# Mutating a nanobody against AP endonuclease

The nanobody covers a helical surface of AP endonuclease, where leucine, isoleucine, valine and methionine side chains lie alongside charged ones, most of them acidic.

Target sequence: MKINGVELEDLDIYDLEVAERYEKALENLTGIEEKVANKKNSESIRIMCNAVFNIFNTMFGEGTDKKVFGKKVNLLTCMSAIDELVEKTNEKKKEINKFTSKYSPNRAQKRVQKHTK

Starting nanobody: QVQLVESGGGVVQPGRSLRLSCAASGFTPFIRSMGWYRQAPGKQRELVASISIRYGTTNYADSVKGRFTISRDNSKNTMYLQMNSLKPEDTAVYYCATTKIVGFRYKTYWGQGTQVTVSS

Co-folded model of the target and the binder:
Amino acid sequence: MKINGVELEDLDIYDLEVAERYEKALENLTGIEEKVANKKNSESIRIMCNAVFNIFNTMFGEGTDKKVFGKKVNLLTCMSAIDELVEKTNEKKKEINKFTSKYSPNRAQKRVQKHTK
Amino acid sequence: QVQLVESGGGVVQPGRSLRLSCAASGFTPFIRSMGWYRQAPGKQRELVASISIRYGTTNYADSVKGRFTISRDNSKNTMYLQMNSLKPEDTAVYYCATTKIVGFRYKTYWGQGTQVTVSS
């Protein structure tokens, strides 16, 4: 798969080990809102981007963050890279998620007030 | 958490225009798209227009193409829906929505809605 213009190994999301790595990687986002609360903008960028770097290194192996991002710590690049990763991973999980998709236009409306469940 | 506040709804005559605004606040990282949905009485909520944050690409329901325009402020936390040539069938509650990345999934956050009524 290509992320931020860099070719990375395709992920088989039906492989248990791959699925477990993906879940572990996304734990880096746990509590991120609280970690950046009341922080200066520069420190928030550092915290957010480091979480993204850890996600890519957990998913694809140590050093992947340097392949994808180089030496730059740029919030927009990091957020775009995460969106690409999630988008490409969700394309492979369509069959598993088609009955529980909360994000389809017709189903999203039915879940507005119940979204937090 | 992200909070969405709509404004600009009202009662207008057919053929007139309205501009809806949606301001996003709170924790906004990982937002991938923003959009407008509407729900008329007795009908399901339907997508009206959306914009991708990463690509800036827009999508419109067929019923509003050529009449409605979605746009985003350069500050990227406010989006607009310009509604031209309004028809009685555009009468609905209009909802601002944003889709964020949460875990393995996309999660949609909704505004409170703003009423648009098109009648003579």
């Amino acid at each position: 798969m290509k992320i931020n213009g860099v070719e990375l190994e395709d992920l088989d999301i039906y492989d248990l080990e791959v699925a477990e790595r993906y879940e572990k990687a996304l734990e880096n986002l746990t509590g991120i809102e609280e970690k950046v609360a009341n922080k200066k903008n520069s420190e928030s960028i550092r915290i957010m981007c480091n979480a993204v770097f850890n996600i890519f290194n957990t998913m694809f192996g140590e050093g992947t963050d340097k392949k994808v991002f180089g030496k730059k710590v740029n919030l927009l690049t990091c957020m775009s890279a995460i969106d690409e990763l999630v988008e490409k991973t969700n394309e492979k999980k369509k069959e598993i998620n088609k009955f529980t998709s909360k994000y389809s236009p017709n189903r999203a409306q039915k879940r507005v007030q119940k979204h937090t469940k | 958490q992200v909070q969405l506040v709509e404004s600009g709804g009202g009662v207008v005559q057919p053929g007139r225009s309205l501009r809806l605004s949606c301001a996003a606040s709170g924790f906004t990282p990982f937002i991938r798209s923003m959009g407008w949905y509407r729900q008329a009485p007795g009908k399901q909520r339907e997508l009206v227009a959306s914009i991708s944050i990463r690509y800036g690409t827009t999508n419109y329901a067929d019923s509003v193409k050529g009449r409605f325009t979605i746009s985003r402020d350069n500050s990227k936390n406010t989006m607009y829906l310009q509604m031209n040539s309004l028809k009685p069938e555009d009468t609905a509650v209009y909802y601002c929505a944003t889709t964020k990345i949460v875990g393995f999934r996309y999660k949609t956050y909704w505004g409170q809605g703003t009423q648009v009524t098109v009648s003579s």

Every structure and outcome here is a computed prediction, not a measurement. Numbering runs sequentially along each chain, following no antibody scheme. Each round mutates the parent sequence, meaning the best nanobody so far.

## Round 1: G103W

Q: G103 lies in CDR3, with unknown contacts because the starting nanobody cannot be placed reliably. How is the G103W variant predicted to fare against the parent sequence?

A: It fares worse and is dropped. Its placement is also uncertain, so no contact explains the result.

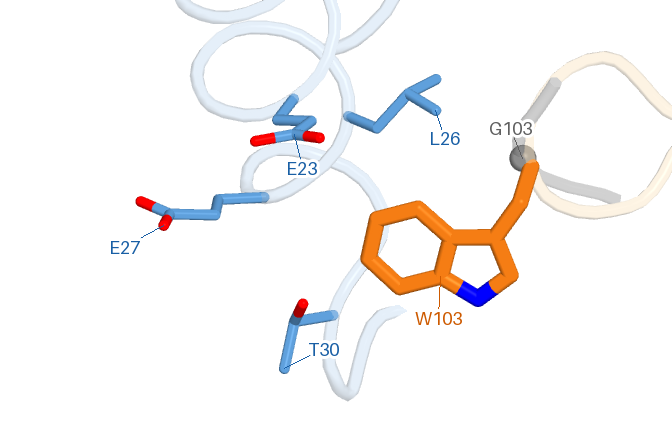
G103W, with the old residue in gray, the new in orange, and target E23, L26, E27 and T30 in blue. In every panel, a dashed line is a polar contact in that particular model; some don't hold up in repeat predictions, and the text doesn't count them.

## Round 2: R105E

Q: R105, also in CDR3, likewise has no known partners. How does R105E change predicted affinity?

A: It probably raises it, and R105E is carried forward. The nanobody now takes a defined position, with E105 forming a salt bridge to target K93. Reversing the charge plausibly turns repulsion from that lysine into attraction.

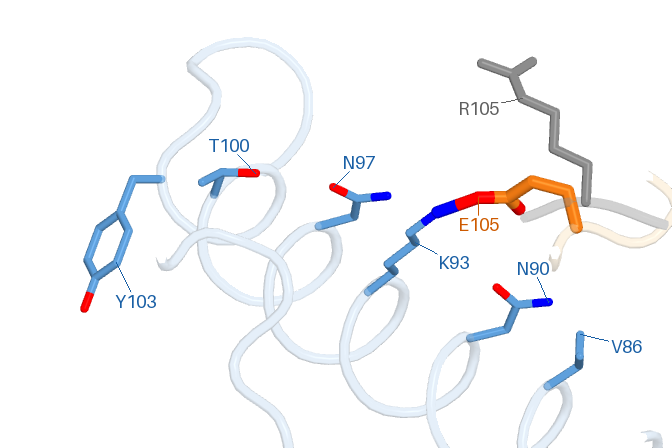
R105E, with target V86, N90, K93 and N97.

## Round 3: P29Y

Q: P29 in CDR1 rests against target E33 and M48. Is P29Y a gain-of-affinity mutation?

A: Yes, predicted affinity improves greatly, and P29Y joins the parent sequence. Y29 meets target M48, L75 and M79, a nonpolar patch that likely suits a broad ring.

Other contacts shift too. Binder F27 gains target I32 and E33, and binder Q1 gains a backbone hydrogen bond with that glutamate. Binder F30 leaves target I32, and binder K100 loses its salt bridge to target E33.

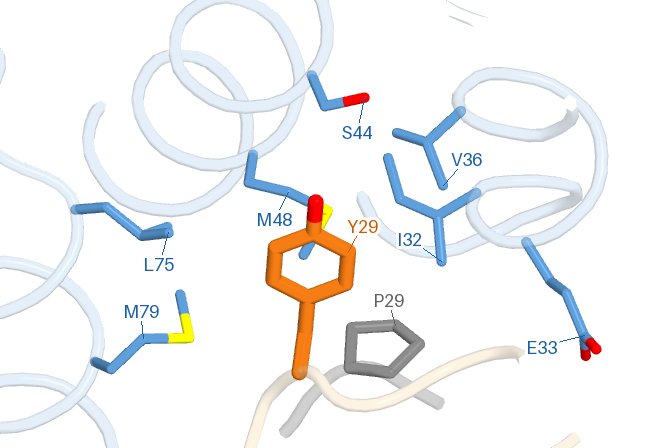
P29Y, with target E33, M48, L75 and M79.

## Round 4: G103W

Q: In the current parent sequence, G103 only grazes target L26. Is G103W expected to hurt or help binding?

A: It hurts badly and is set aside. W103 lies against target L26 and L29, but binder F104 loses target A25 and binder Y106 loses target E87. In this loop, the bulky indole seems to displace its neighbours.

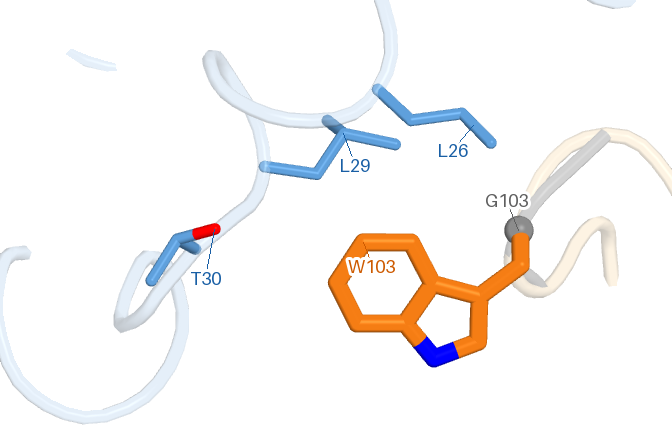
G103W, with target L26, L29 and T30.

## Round 5: F30Y

Q: F30 in CDR1 nestles among target L29, M48, M79 and I82. How does the F30Y variant fare in the predictions?

A: Far worse, so F30 stays. Y30 keeps the same partners, and binder R54 even gains a salt bridge to target E84, so the contacts alone do not explain the drop. A likely cost is burying a hydroxyl among nonpolar side chains.

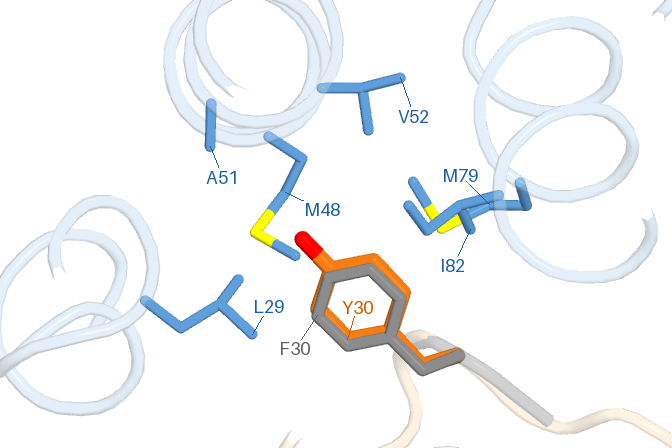
F30Y, with target L29, M48, V52, M79 and I82.

## Round 6: G103W+F104P

Q: G103 brushes target L26, while its CDR3 neighbour F104 covers target Y22, A25, L26, I55 and V86. How does G103W+F104P change computed affinity?

A: It probably raises it, and both mutations are kept. W103 hydrogen-bonds to the backbone of target Y22, takes over the patch F104 covered, and extends to target L29, M59, I82 and L85. P104 touches only target Y22. Binder Y29 gains target V36, while binder I101 loses target V86.

G103W alone does poorly on the same parent sequence, so proline probably makes room for the indole or reshapes the loop around it. F104P is not tested alone.

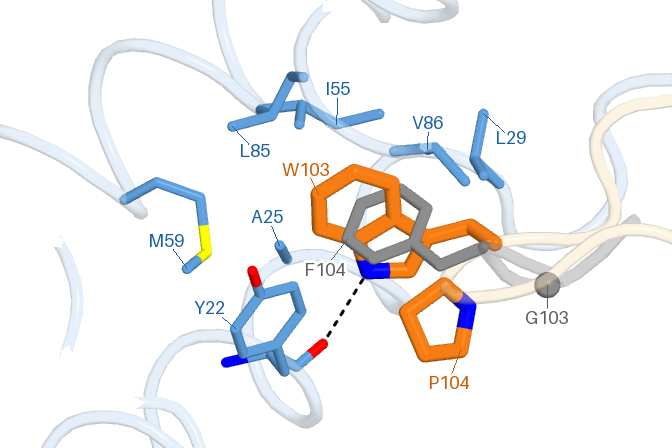
G103W+F104P, with target Y22, A25, L29, I55, M59, L85 and V86.

## Round 7: R54T

Q: R54 in CDR2 lies along target S80 and E84 and forms salt bridges with target D83 and E87. Is R54T a gain-of-affinity mutation?

A: No, it reduces predicted affinity, and R54 stays. T54 retains only target S80. The short, branched side chain apparently cannot reach the acidic residues and offers nothing in exchange.

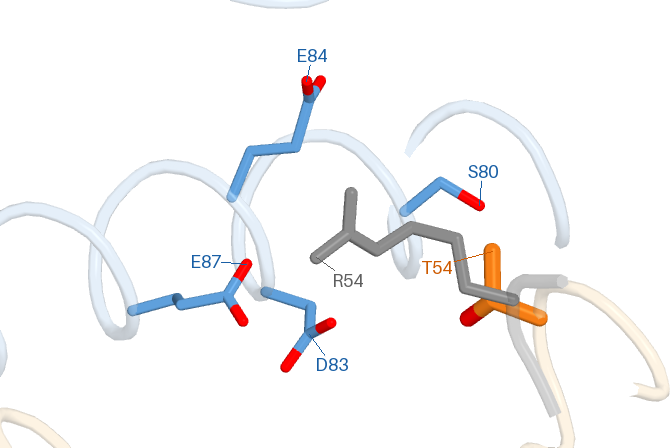
R54T, with target S80, D83, E84 and E87.

## Round 8: Y29M

Q: Y29 now sits against target V36, M48 and L75. Say whether Y29M hurts or helps modelled binding.

A: It hurts greatly and is dropped. M29 keeps target M48 and L75 but misses V36. Hydrophobicity alone seems insufficient, and a flexible chain may fill this patch less well than a flat, rigid ring.

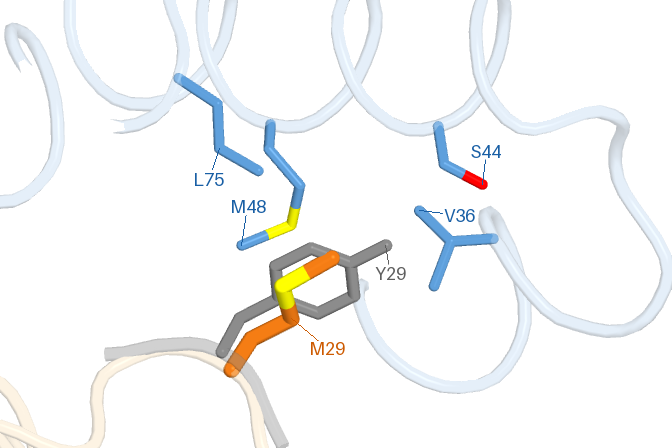
Y29M, with target V36, S44, M48 and L75.

## Round 9: F30Y+R32P

Q: In CDR1, F30 contacts target L29, M48, M79 and I82, and R32 forms salt bridges with target D83 and E87. How is F30Y+R32P predicted to fare against the parent sequence?

A: It fares far worse, and neither mutation is kept. The variant has no dependable placement. F30Y is already costly alone, while proline removes a positive charge and may distort the loop, though its share is unknown.

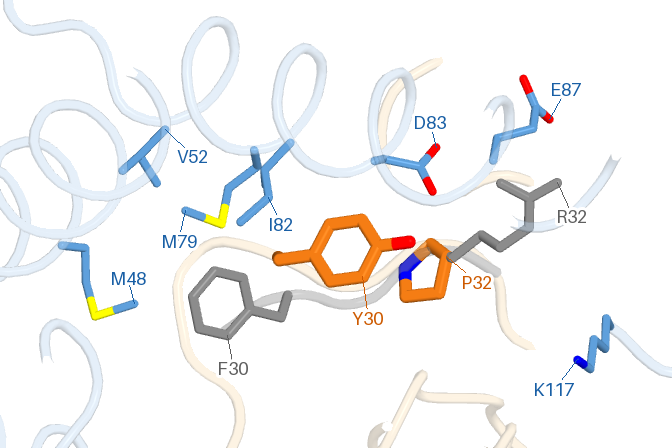
F30Y+R32P laid onto the parent sequence's pose, with target M48, M79, I82, D83 and E87.

## Round 10: R54H

Q: R54 touches target S80 and E84 and pairs with the charges of target D83 and E87. How does R54H change predicted affinity?

A: It probably leaves it about unchanged, and the parent sequence keeps R54. H54 gives up the salt bridges but rests on target M79, S80 and D83. Binder I101 regains target V86, and binder Y29 loses target V36.

The salt bridges therefore look replaceable: histidine may compensate with packing that threonine cannot supply.

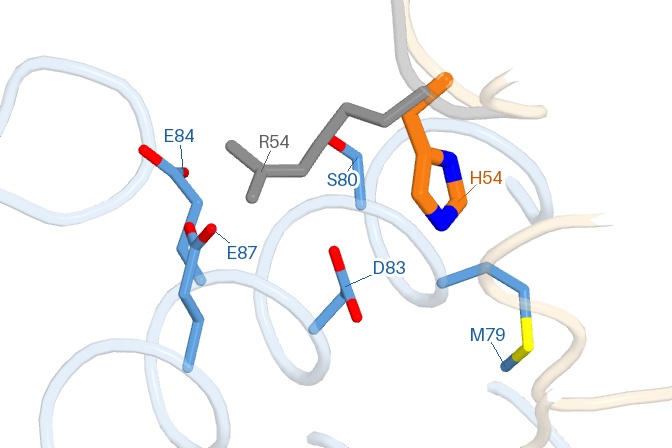
R54H, with target M79, S80, D83, E84 and E87.

## Round 11: F27I

Q: F27 in CDR1 spans target I32, E33, V36 and M48. Is F27I a gain-of-affinity mutation?

A: No, computed affinity falls sharply, so F27 remains. I27 touches only target E33, with which binder K100 regains a salt bridge. Isoleucine is nonpolar but presumably too short to reach the hydrophobic residues the ring covers.

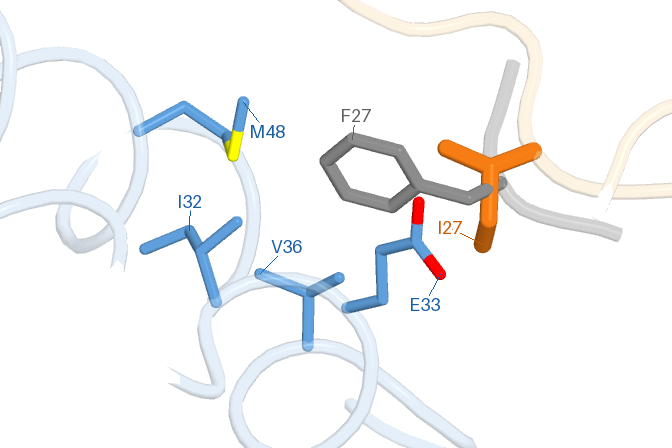
F27I, with target I32, E33, V36 and M48.

## Round 12: I101N+W103P

Q: In CDR3, I101 contacts target I82 and D83, and W103 fills the broad patch around target Y22, I55 and L85. Is I101N+W103P expected to hurt or help binding?

A: It hurts severely and is discarded. No clear binding arrangement emerges. Proline cannot reproduce the indole's surface or hydrogen bond, and asparagine puts a polar group beside target I82. Either or both could be responsible.

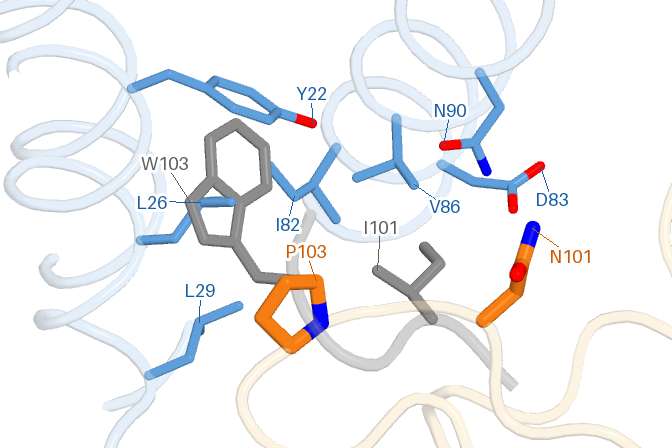
I101N+W103P, with target Y22, L26, L29, I82 and D83.

## Round 13: Y29L

Q: The ring of Y29 covers target V36, M48 and L75. How does Y29L compare with the parent sequence?

A: It is predicted to fare far worse, and Y29 stays. The variant's position is too uncertain to assign contacts. Alongside proline and methionine, leucine suggests that this patch prefers a large aromatic side chain to an aliphatic one.

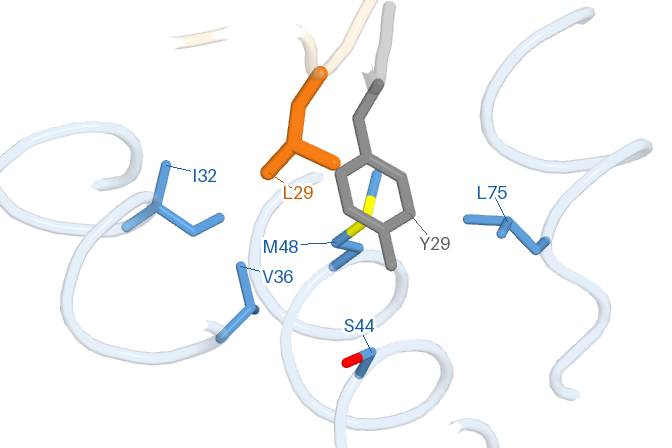
Y29L, with target I32, V36, M48 and L75.

## Round 14: F30I

Q: F30 occupies the pocket formed by target L29, M48, M79 and I82. How does F30I change modelled affinity?

A: It probably lowers it a great deal, so F30 is retained. The nanobody no longer docks convincingly. With tyrosine also disfavored, the pocket appears to need both the shape of a ring and a wholly nonpolar side chain.

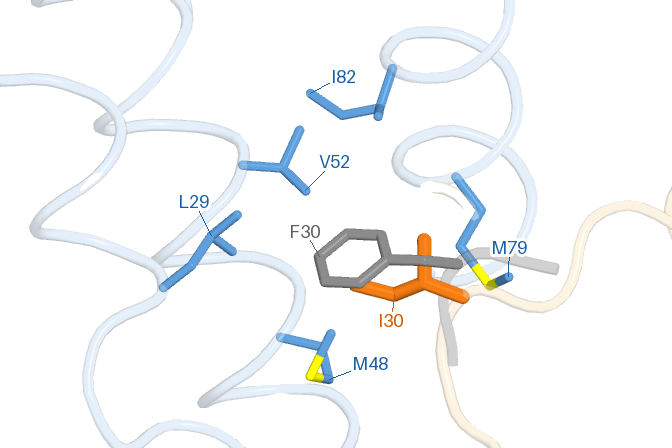
F30I, with target L29, M48, V52, M79 and I82.

## Round 15: F30R+R32K

Q: F30 sits in that same pocket, while R32 pairs with target D83 and E87. Does F30R+R32K bring a gain in affinity?

A: No, predicted affinity drops steeply, and the pair is rejected. No reliable complex is modelled. Lysine preserves the charge at binder position 32, so a charged arginine in the nonpolar pocket is the likelier problem, but neither mutation is isolated.

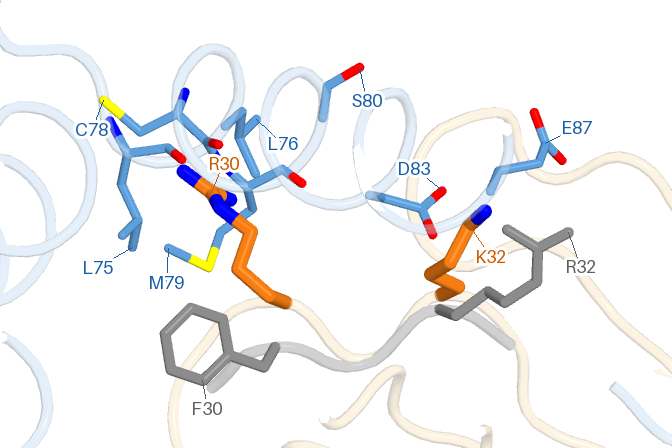
F30R+R32K laid onto the parent sequence's pose, with target L75, M79, D83 and E87.

## Round 16: R32Y+I101Y

Q: R32 bridges to target D83 and E87, and I101 leans on target I82 and D83. Say whether R32Y+I101Y hurts or helps predicted binding.

A: It hurts greatly, and the parent sequence stands. The new contacts cannot be read with confidence. Losing the positive charge, crowding this target helix with rings, or both may account for the result.

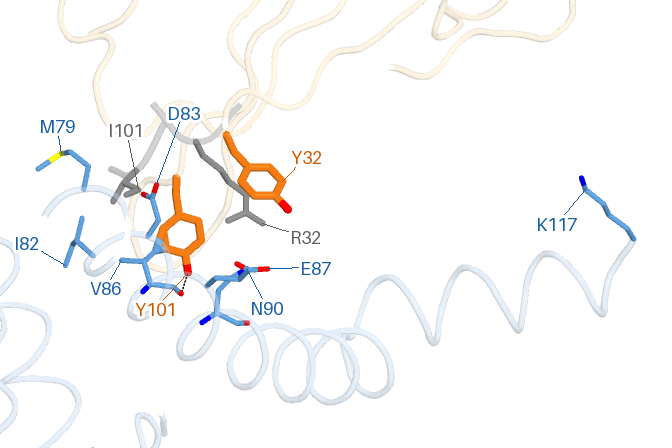
R32Y+I101Y, with target I82, D83, V86 and E87.

## Round 17: F30I+I101M

Q: F30 meets target L29, M48, M79 and I82, and I101 meets target I82 and D83. How is the F30I+I101M variant expected to fare?

A: Far worse than the parent sequence, so it is dropped. Its orientation on the target is unresolved. F30I alone behaves similarly, so I101M offers no evident rescue, and its own effect remains unknown.

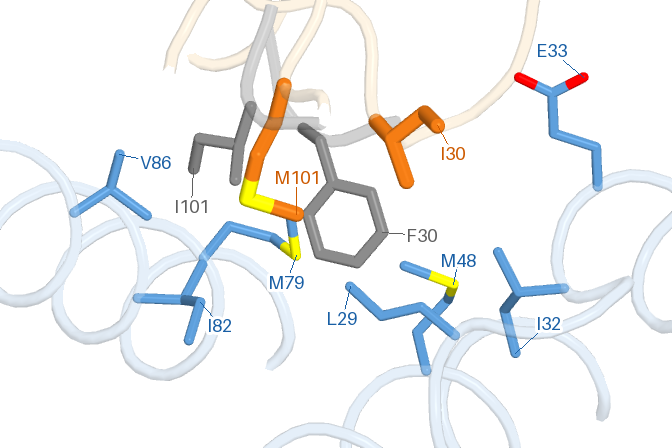
F30I+I101M, with target L29, M48, M79, I82 and V86.

## Round 18: F27Q

Q: F27 lies across target I32, E33, V36 and M48. How does F27Q change predicted affinity?

A: It probably lowers it sharply, and F27 stays. Q27 keeps only target E33, and binder Q1 loses its backbone hydrogen bond to that residue. Binder Y29 gains a hydrogen bond to target S44, and binder K100 a salt bridge to target E33. As with F27I, added polar contacts seem unable to replace the ring's nonpolar packing.

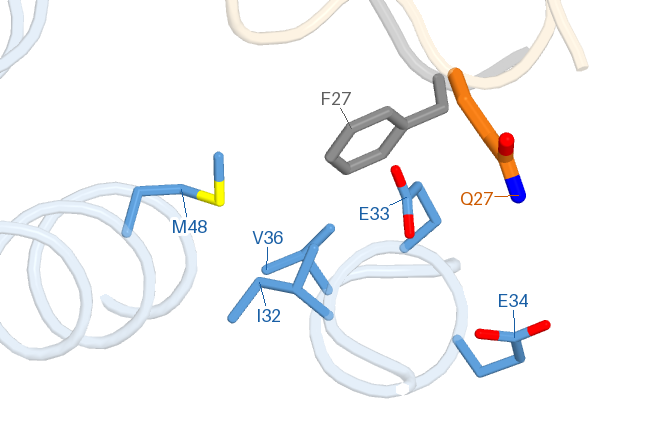
F27Q, with target I32, E33, V36 and M48.

## What this target wants from a binder

The best design carries P29Y+G103W+F104P+R105E. It is predicted to bind far better than the starting nanobody, and its interface is modelled with confidence.

Final sequence: QVQLVESGGGVVQPGRSLRLSCAASGFTYFIRSMGWYRQAPGKQRELVASISIRYGTTNYADSVKGRFTISRDNSKNTMYLQMNSLKPEDTAVYYCATTKIVWPEYKTYWGQGTQVTVSS

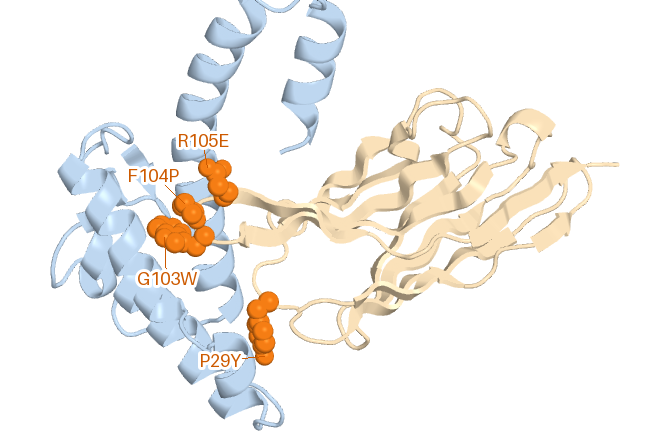
The whole final complex, with the target in pale blue, the binder in pale orange, and the side chains from P29Y+G103W+F104P+R105E as orange spheres.

The predictions favor aromatic side chains over the target's nonpolar surface. In CDR1, this means F27, Y29 and F30 gathered around target M48. In CDR3, it means W103 reaching toward target Y22, I55 and L85, with P104 beside it.

Around that core, they favor complementary charges: binder E105 against target K93, and binder R32 and R54 against target D83 and E87. Histidine serves about equally at position 54. Binder I101 adds packing on target I82, and binder Y106 hydrogen-bonds to target D83 and E87. The needs at positions 32, 101 and 106 are less certain, since the first two change only alongside other mutations and Y106 is never varied.

The predictions argue against nonaromatic replacements at binder positions 27, 29 and 30, a hydroxyl on the ring at 30, threonine at 54, arginine at 105, and tryptophan at 103 while F104 remains.